Scientist: The target is a bacterial DNA-binding protein of the MmcQ/YjbR family, and the site spans strands, loops and helical residues. The binder is a nanobody, and numbering runs sequentially along each chain.

The target sequence: MSKTSKPNTNKPPAAKIAQAAAKKPATKKPATKKPATKKPAGKSALATRKAAVAELRAFGLRFPGAHTKSPWPGHLDLAVRDKTFAYLPTDDRPFSVSCKLPESCGAALMLPFVVPTAYGLGKSGWVSATLEDGAEIPIAMFKEWIEESYRAQAPRTLVRQLDAARTG

The starting nanobody: QVKLQESGGGLVQPGESLTLSCAVSVRDFTSYLMGWYRQAPGKQREMVASINSLGFASYLDSVKGRFTVSRDNTKNTVKLQMNSLKPEDTAIYYCNARSYVGPEFLDYWGQGTQVTVSS

Backbone model:
């Protein structure tokens, strides 16, 4: 019931994302590590991260036609008319936000924690930001990213509806 | 298949320098955030330096000014120049490559190389 409660227009374009997922680390796995990608350790740190993610999601859901998309358990991303416009963090992995930034990708890539999104998505302006555990989350910046990405992915009619509501 | 192979570790005296190198076998190297992490006995692993595809880097405060990370996107290599080494820099150093593809998180690690700074 829950994951299919809305037969939203999310035909899974999973092919693009699922193909990326097929690449597992090689059999030559480092034996001595288990180290780096620390999961959020403390409940207070996890609660702060969860609050930030909820704020970002709520912000994006206010845009016309925005809805959630859950391609995997624990993932709750933002989409409009079948197009994802923001990939949001999960609780069990390092903080990560990915957005399409046709205007701002050059400036975004000057940030040391930002890379082009893999599998050719970076050529269309997609970037991914990652943050170490405990780092401050630049919520205001990610809200700007989410809006720019929404404007890039949404039909012009919905973008005009957003503009009309803002008197701007 | 993704492989990360570190080299350049060793035993040095305080004040000396070492260069660590990491060879990375991936198709889309520029989509990876590259990093160096270290773990001393009895301590948690910590990020030492990271470098994005355009060469913008972050450093652990205690190594700023002494360590420099660089990458060569044509040779798929990452280097860590470690100058003015101190006994507290003694650790196993790991190369890391991270990339995000939609809901996917790709996170690859080398086996590590020992750096020992004797007194």
């Amino acid at each position: 019931m829950s994951k299919t409660s809305k037969p939203n227009t999310n035909k899974p374009p999973a092919a693009k994302i699922a193909q990326a997922a097929a690449k597992k680390p090689a059999t030559k796995k480092p034996a001595t590590k288990k180290p780096a990608t620390k999961k959020p350790a403390g409940k207070s740190a996890l609660a702060t991260r969860k609050a930030a993610v909820a704020e970002l999601r709520a912000f994006g859901l206010r845009f016309p036609g925005a809805h959630t998309k859950s391609p995997w358990p624990g993932h709750l991303d933002l989409a409009v008319r079948d197009k994802t416009f923001a990939y949001l963090p999960t609780d069990d992995r390092p903080f990560s936000v990915s957005c399409k930034l046709p205007e701002s990708c050059g400036a975004a890539l000057m940030l040391p924690f930002v890379v082009p999104t893999a599998y050719g998505l970076g050529k269309s302006g997609w970037v991914s930001a990652t943050l170490e555990d405990g780092a401050e989350i630049p919520i205001a910046m990610f809200k700007e990213w989410i809006e720019e990405s929404y404007r890039a992915q949404a039909p012009r009619t919905l973008v005009r509806q957003l503009d009309a509501a803002r008197t701007g | 298949q993704v492989k990360l192979q570190e080299s350049g570790g060793g035993l040095v005296q305080p004040g000396e320098s070492l260069t660590l190198s990491c060879a990375v076998s991936v198709r889309d190297f520029t989509s990876y955030l590259m990093g160096w992490y270290r773990q001393a006995p009895g301590k948690q692993r910590e990020m030492v330096a990271s470098i994005n595809s355009l060469g913008f880097a972050s450093y652990l405060d205690s190594v700023k000014g002494r360590f420099t990370v660089s990458r060569d996107n044509t040779k798929n290599t990452v280097k860590l120049q470690m100058n003015s080494l101190k006994p507290e820099d003694t650790a196993i150093y790991y190369c890391n490559a991270r990339s995000y593809v939609g809901p996917e998180f790709l996170d690859y690690w080398g086996q590590g190389t020992q750096v020992t700074v004797s007194s």

Colleague: All structures and effects on binding here are computed, not measured. Each design is compared with the parent sequence, the best so far.

Scientist: What does D28->Y/Y100->L do to the nanobody?

Colleague: It ranks higher and becomes the parent sequence. In CDR1, Y28 gives up the aspartate's hydrogen bond to the backbone of target Y119. In CDR3, L100 keeps target S96 and S128, loses T130 and gains a backbone hydrogen bond with A118. The smaller leucine may let the backbones approach, but neither substitution is isolated.

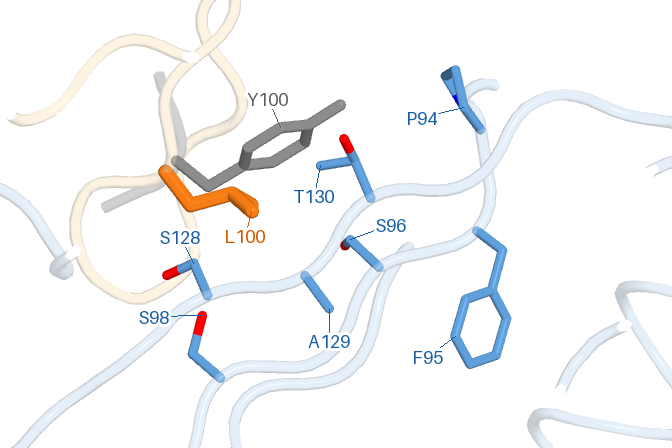
Y100->L near target S96, S128 and T130, with the old side chain gray, the new one orange and target residues blue. Only one of the repeated predictions is pictured each time, with dashes for its possible hydrogen bonds; the text follows the consensus of the predictions, so the two can differ.

Scientist: And Y28->L/L33->F, both in CDR1?

Colleague: That ranks far lower, with no reliable placement. In the parent, Y28 grazes target Y119 and L33 rests against V115. A rigid ring may crowd V115, though either substitution could be responsible.

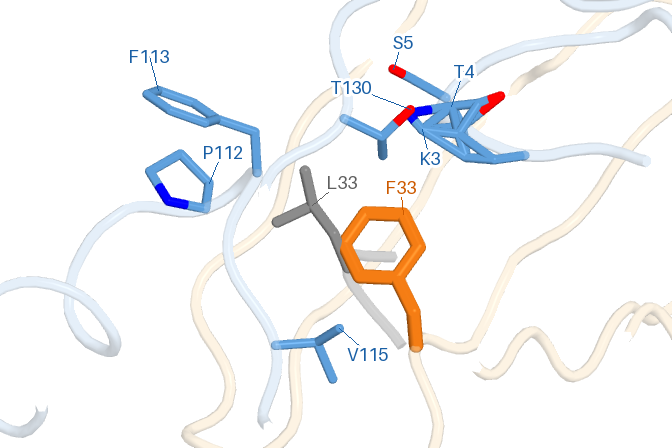
L33->F near target F113 and V115.

Scientist: How does T30->V/F56->W fare?

Colleague: It is computed to be strongly unfavorable. In CDR1, V30 adds target V115 to a faint contact with P116. In CDR2, W56 keeps target M110 and P112 and adds K6. The nanobody sits differently, so the added contacts need not mean a better fit.

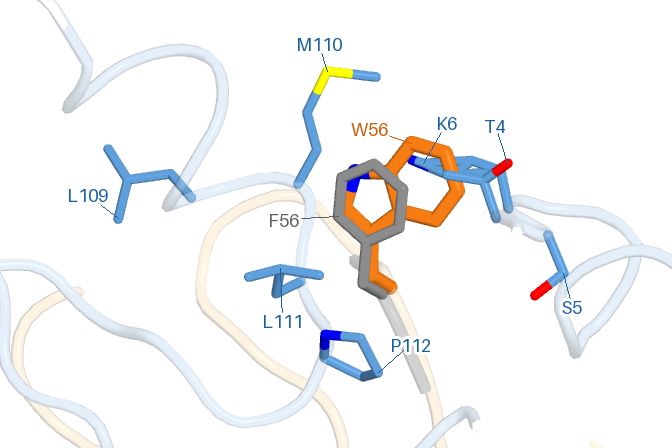
F56->W near target K6, M110 and P112, with the parent overlaid on the new pose.

Scientist: What about V101->W/G102->L in CDR3?

Colleague: The pair ranks much lower. W101 still meets target A118 and Y119, while L102 presses on Y87, T117 and L121, which glycine only brushed. The pose changes, perhaps because the loop cannot accommodate the bulk.

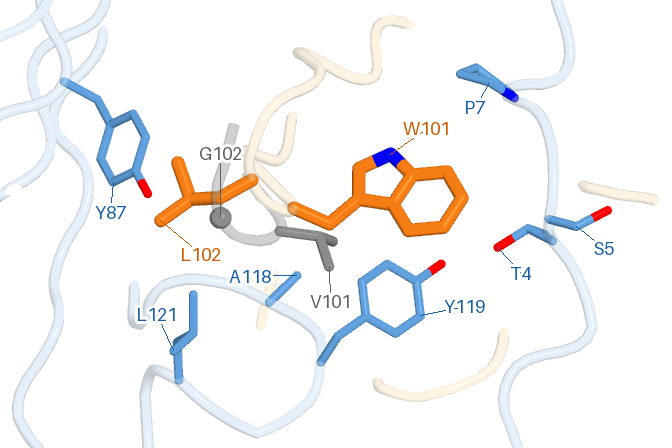
V101->W/G102->L near target Y87, A118, Y119 and L121, with the parent overlaid on the new pose.

Scientist: Take L33->I/P103->K.

Colleague: This design falls far lower and has no dependable pose. Besides L33's contact with target V115, it disturbs CDR3's P103, which nestles against target P71, W72, H75 and Y87 and makes a backbone hydrogen bond to R93. A flexible, charged lysine plausibly suits those rings poorly, but isoleucine's branching could also matter.

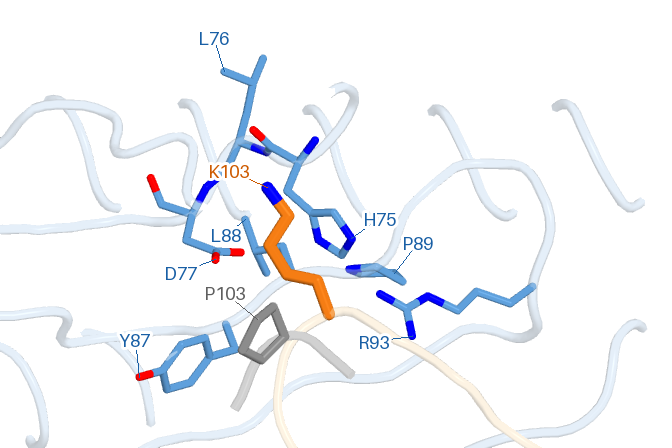
P103->K near target H75, Y87 and R93, overlaid on the parent's pose.

Scientist: What happens with V101->I alone?

Colleague: It is computed to be very unfavorable. Isoleucine touches target A118 and Y119 as valine does, yet the pose changes. With the tryptophan design, this suggests that extra hydrophobic bulk is unwelcome here.

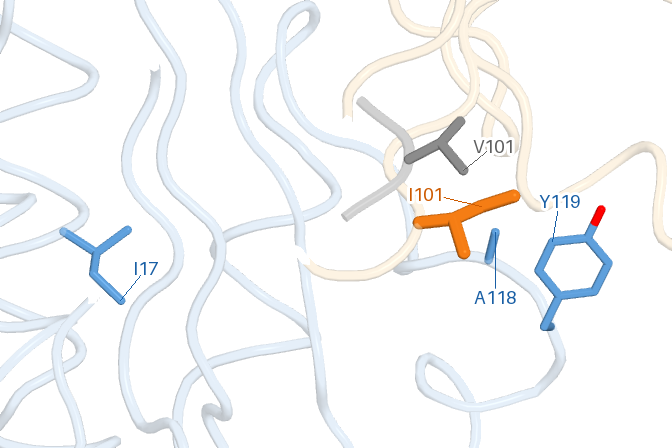
V101->I near target A118 and Y119.

Scientist: And D107->S, further along CDR3?

Colleague: It ranks far lower. The nanobody adopts another pose, but neither residue holds a steady contact with the target, so the contacts don't explain the drop.

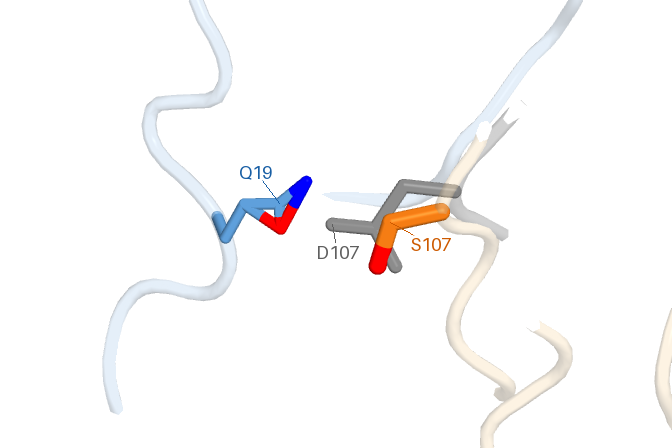
D107->S near target Q19, with the parent overlaid on the new pose.

Scientist: How about F56->Y?

Colleague: The ranking is essentially unchanged, and the parent stays. Both rings lie against target M110 and P112, so the hydroxyl appears to add little.

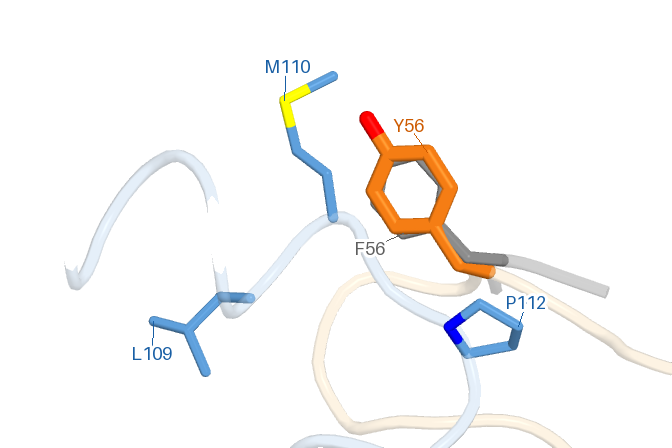
F56->Y near target M110 and P112.

Scientist: What does V101->D do?

Colleague: It is computed to be favorable and is carried forward. D101 keeps target Y119 but leaves A118. As the pose shifts, the binder's P103 trades packing against target P71 and H75 for a backbone hydrogen bond to H75. A short polar side chain may let the loop settle better than a hydrophobic one does.

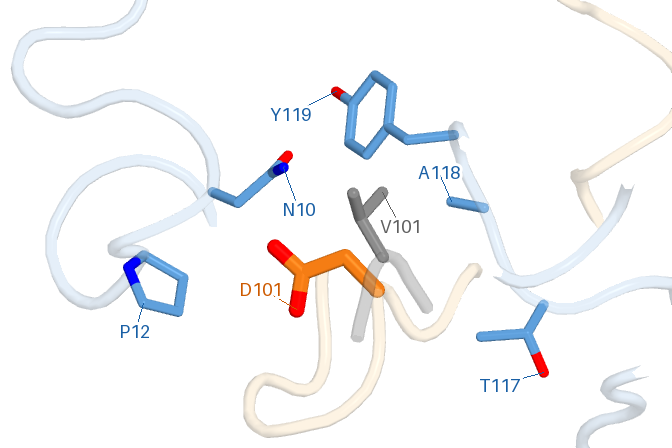
V101->D near target A118 and Y119, with the parent overlaid on the new pose.

Scientist: And F56->Y/D107->E?

Colleague: Together they rank higher, and both enter the parent sequence. Y56 keeps target M110 and P112. In this parent, D107 has a backbone hydrogen bond with target K16; E107 instead skims N8, while the binder's Y108 gains target T9. Tyrosine's earlier neutrality points toward the glutamate, though that was in a different parent.

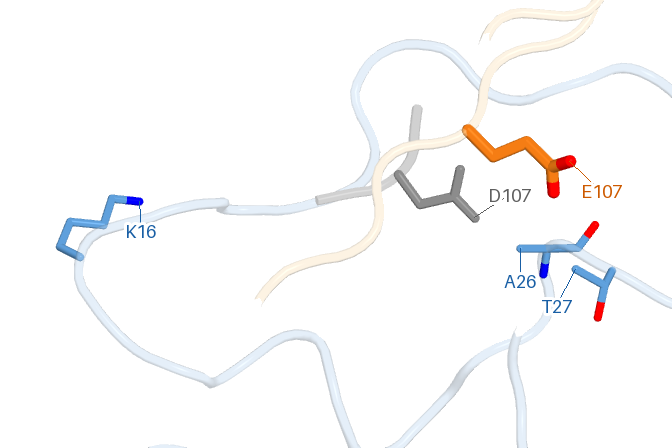
D107->E near target K16, A26 and T27.

Scientist: Where does S50->A/L106->E land?

Colleague: Far lower. In CDR2, A50 loses serine's light touch on target P112. In CDR3, E106 abandons leucine's packing against target P12 and only grazes Y119, and the binder's Y108 loses target T9. Replacing a nonpolar contact with a charge is a plausible cost, though not an isolated one.

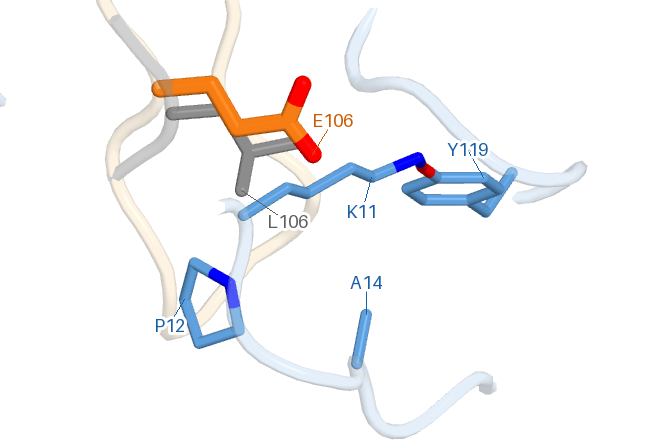
L106->E near target P12 and Y119.

Scientist: What about Y28->A/S50->H?

Colleague: The design is computed to be highly unfavorable, and its placement is uncertain. Alanine removes a ring that by now rests on target Y119, while histidine adds bulk near target P112. Either could unsettle the interface.

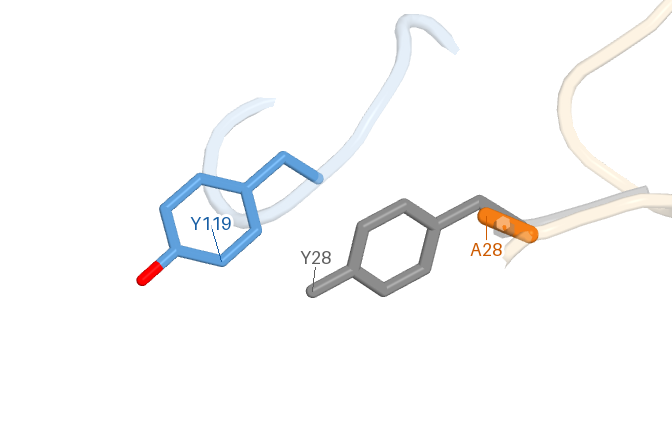
Y28->A near target Y119, overlaid on the parent's pose.

Scientist: And S31->G/P103->D?

Colleague: That ranks much lower, without a trustworthy pose. In the parent, CDR1's S31 touches target A118, and P103 lies against Y87 and bonds to H75. Both substitutions free the backbone, which may loosen the loops.

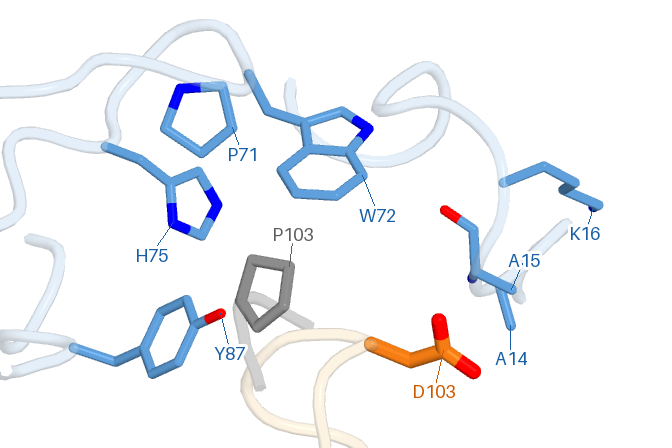
P103->D near target W72, H75 and Y87, overlaid on the parent's pose.

Scientist: How does E104->L in CDR3 compare?

Colleague: It ranks about level and isn't kept. Glutamate scarcely reaches target P12, whereas leucine packs against W72. The binder's D101 gains target A118, but its Y108 loses target T9, so gains and losses may cancel.

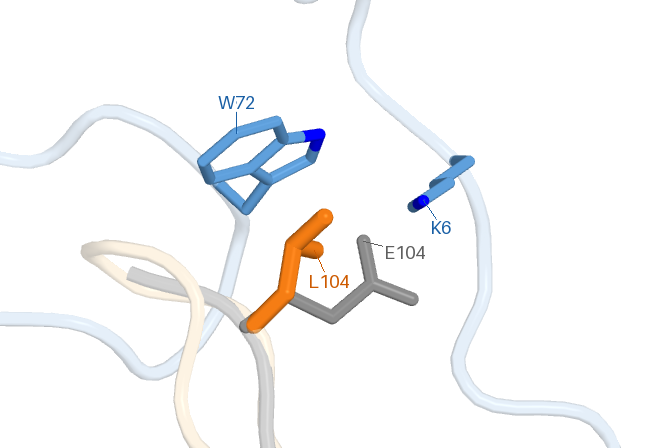
E104->L near target K6 and W72, with the parent overlaid on the new pose.

Scientist: What comes of S50->T/E107->Y?

Colleague: It is computed to be markedly unfavorable. T50 brushes target E132 as well as P112, and Y107 swaps a faint contact with N8 for one with P94. The binder's R98 gains target T130 while its Y108 loses target T9. Losing the acid at 107 may matter, as the serine design also hints.

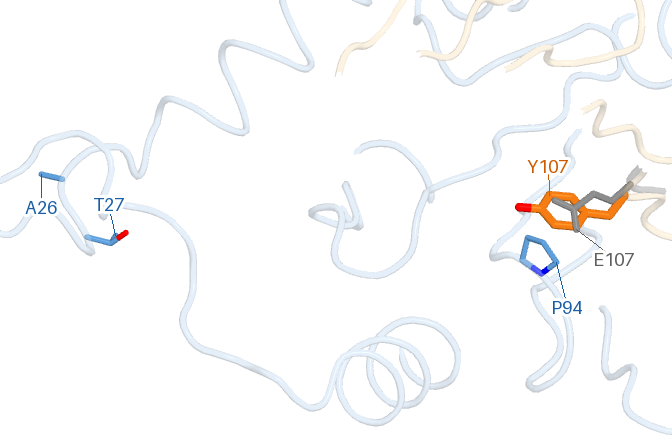
E107->Y near target A26, T27 and P94.

Scientist: And S31->L/E107->Y?

Colleague: It ranks far lower, and no convincing pose emerges. Leucine may be too large for serine's place against target A118, but the acid at 107, near target N8, is also gone, so the cause is unresolved.

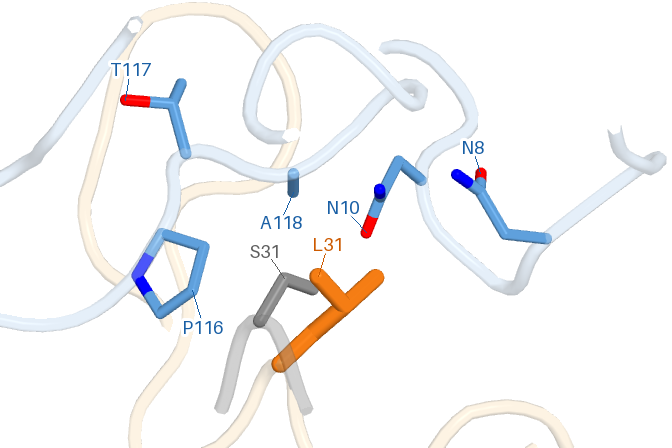
S31->L near target P116, T117 and A118.

Scientist: What does S58->I do in CDR2?

Colleague: The ranking hardly moves, so serine stays. Both residues contact target P112, and the binder's Y108 loses target T9 as the pose shifts. The larger nonpolar side chain brings no evident net benefit.

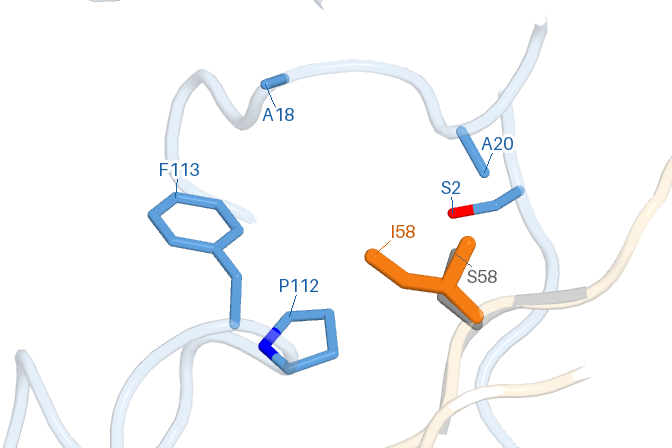
S58->I near target P112 and F113, with the parent overlaid on the new pose.

Scientist: Which design is best overall?

Colleague: The one carrying D28->Y/F56->Y/Y100->L/V101->D/D107->E. It ranks far higher than the start, and its predicted interface is confident.

Its sequence: QVKLQESGGGLVQPGESLTLSCAVSVRYFTSYLMGWYRQAPGKQREMVASINSLGYASYLDSVKGRFTVSRDNTKNTVKLQMNSLKPEDTAIYYCNARSLDGPEFLEYWGQGTQVTVSS

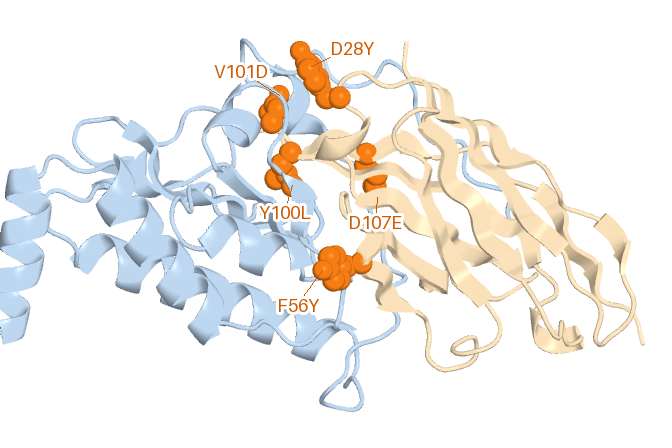
The final complex, with the target pale blue, the binder pale orange and side chains that differ from the start as orange spheres.

Scientist: So what does this target want from a binder?

Colleague: The predictions favor nonpolar cover for the target's stretch from L109 to V115, supplied by the binder's L33, L54 and a phenylalanine or tyrosine at 56. The binder's N52 hydrogen-bonds to that stretch's backbone, while its Y37 and R98 hold target E132 by a hydrogen bond and a salt bridge. N52, L54, Y37 and R98 are never varied, so their importance is inferred from contacts.

Around target A118 and Y119, the favored binder has a ring at 28, a small serine at 31, leucine at 100 and aspartate at 101. Its P103 meets target H75 and Y87, F105 covers R93 and P94, and L106 covers P12. An acid at 107 is favored despite little direct contact, while 58 and 104 each tolerate a nonpolar replacement.

The clearest things to avoid are a larger hydrophobic residue at 101 and serine at 107. Replacing the binder's L33, S31, S50 or P103 also looks risky, though that evidence comes only from paired substitutions.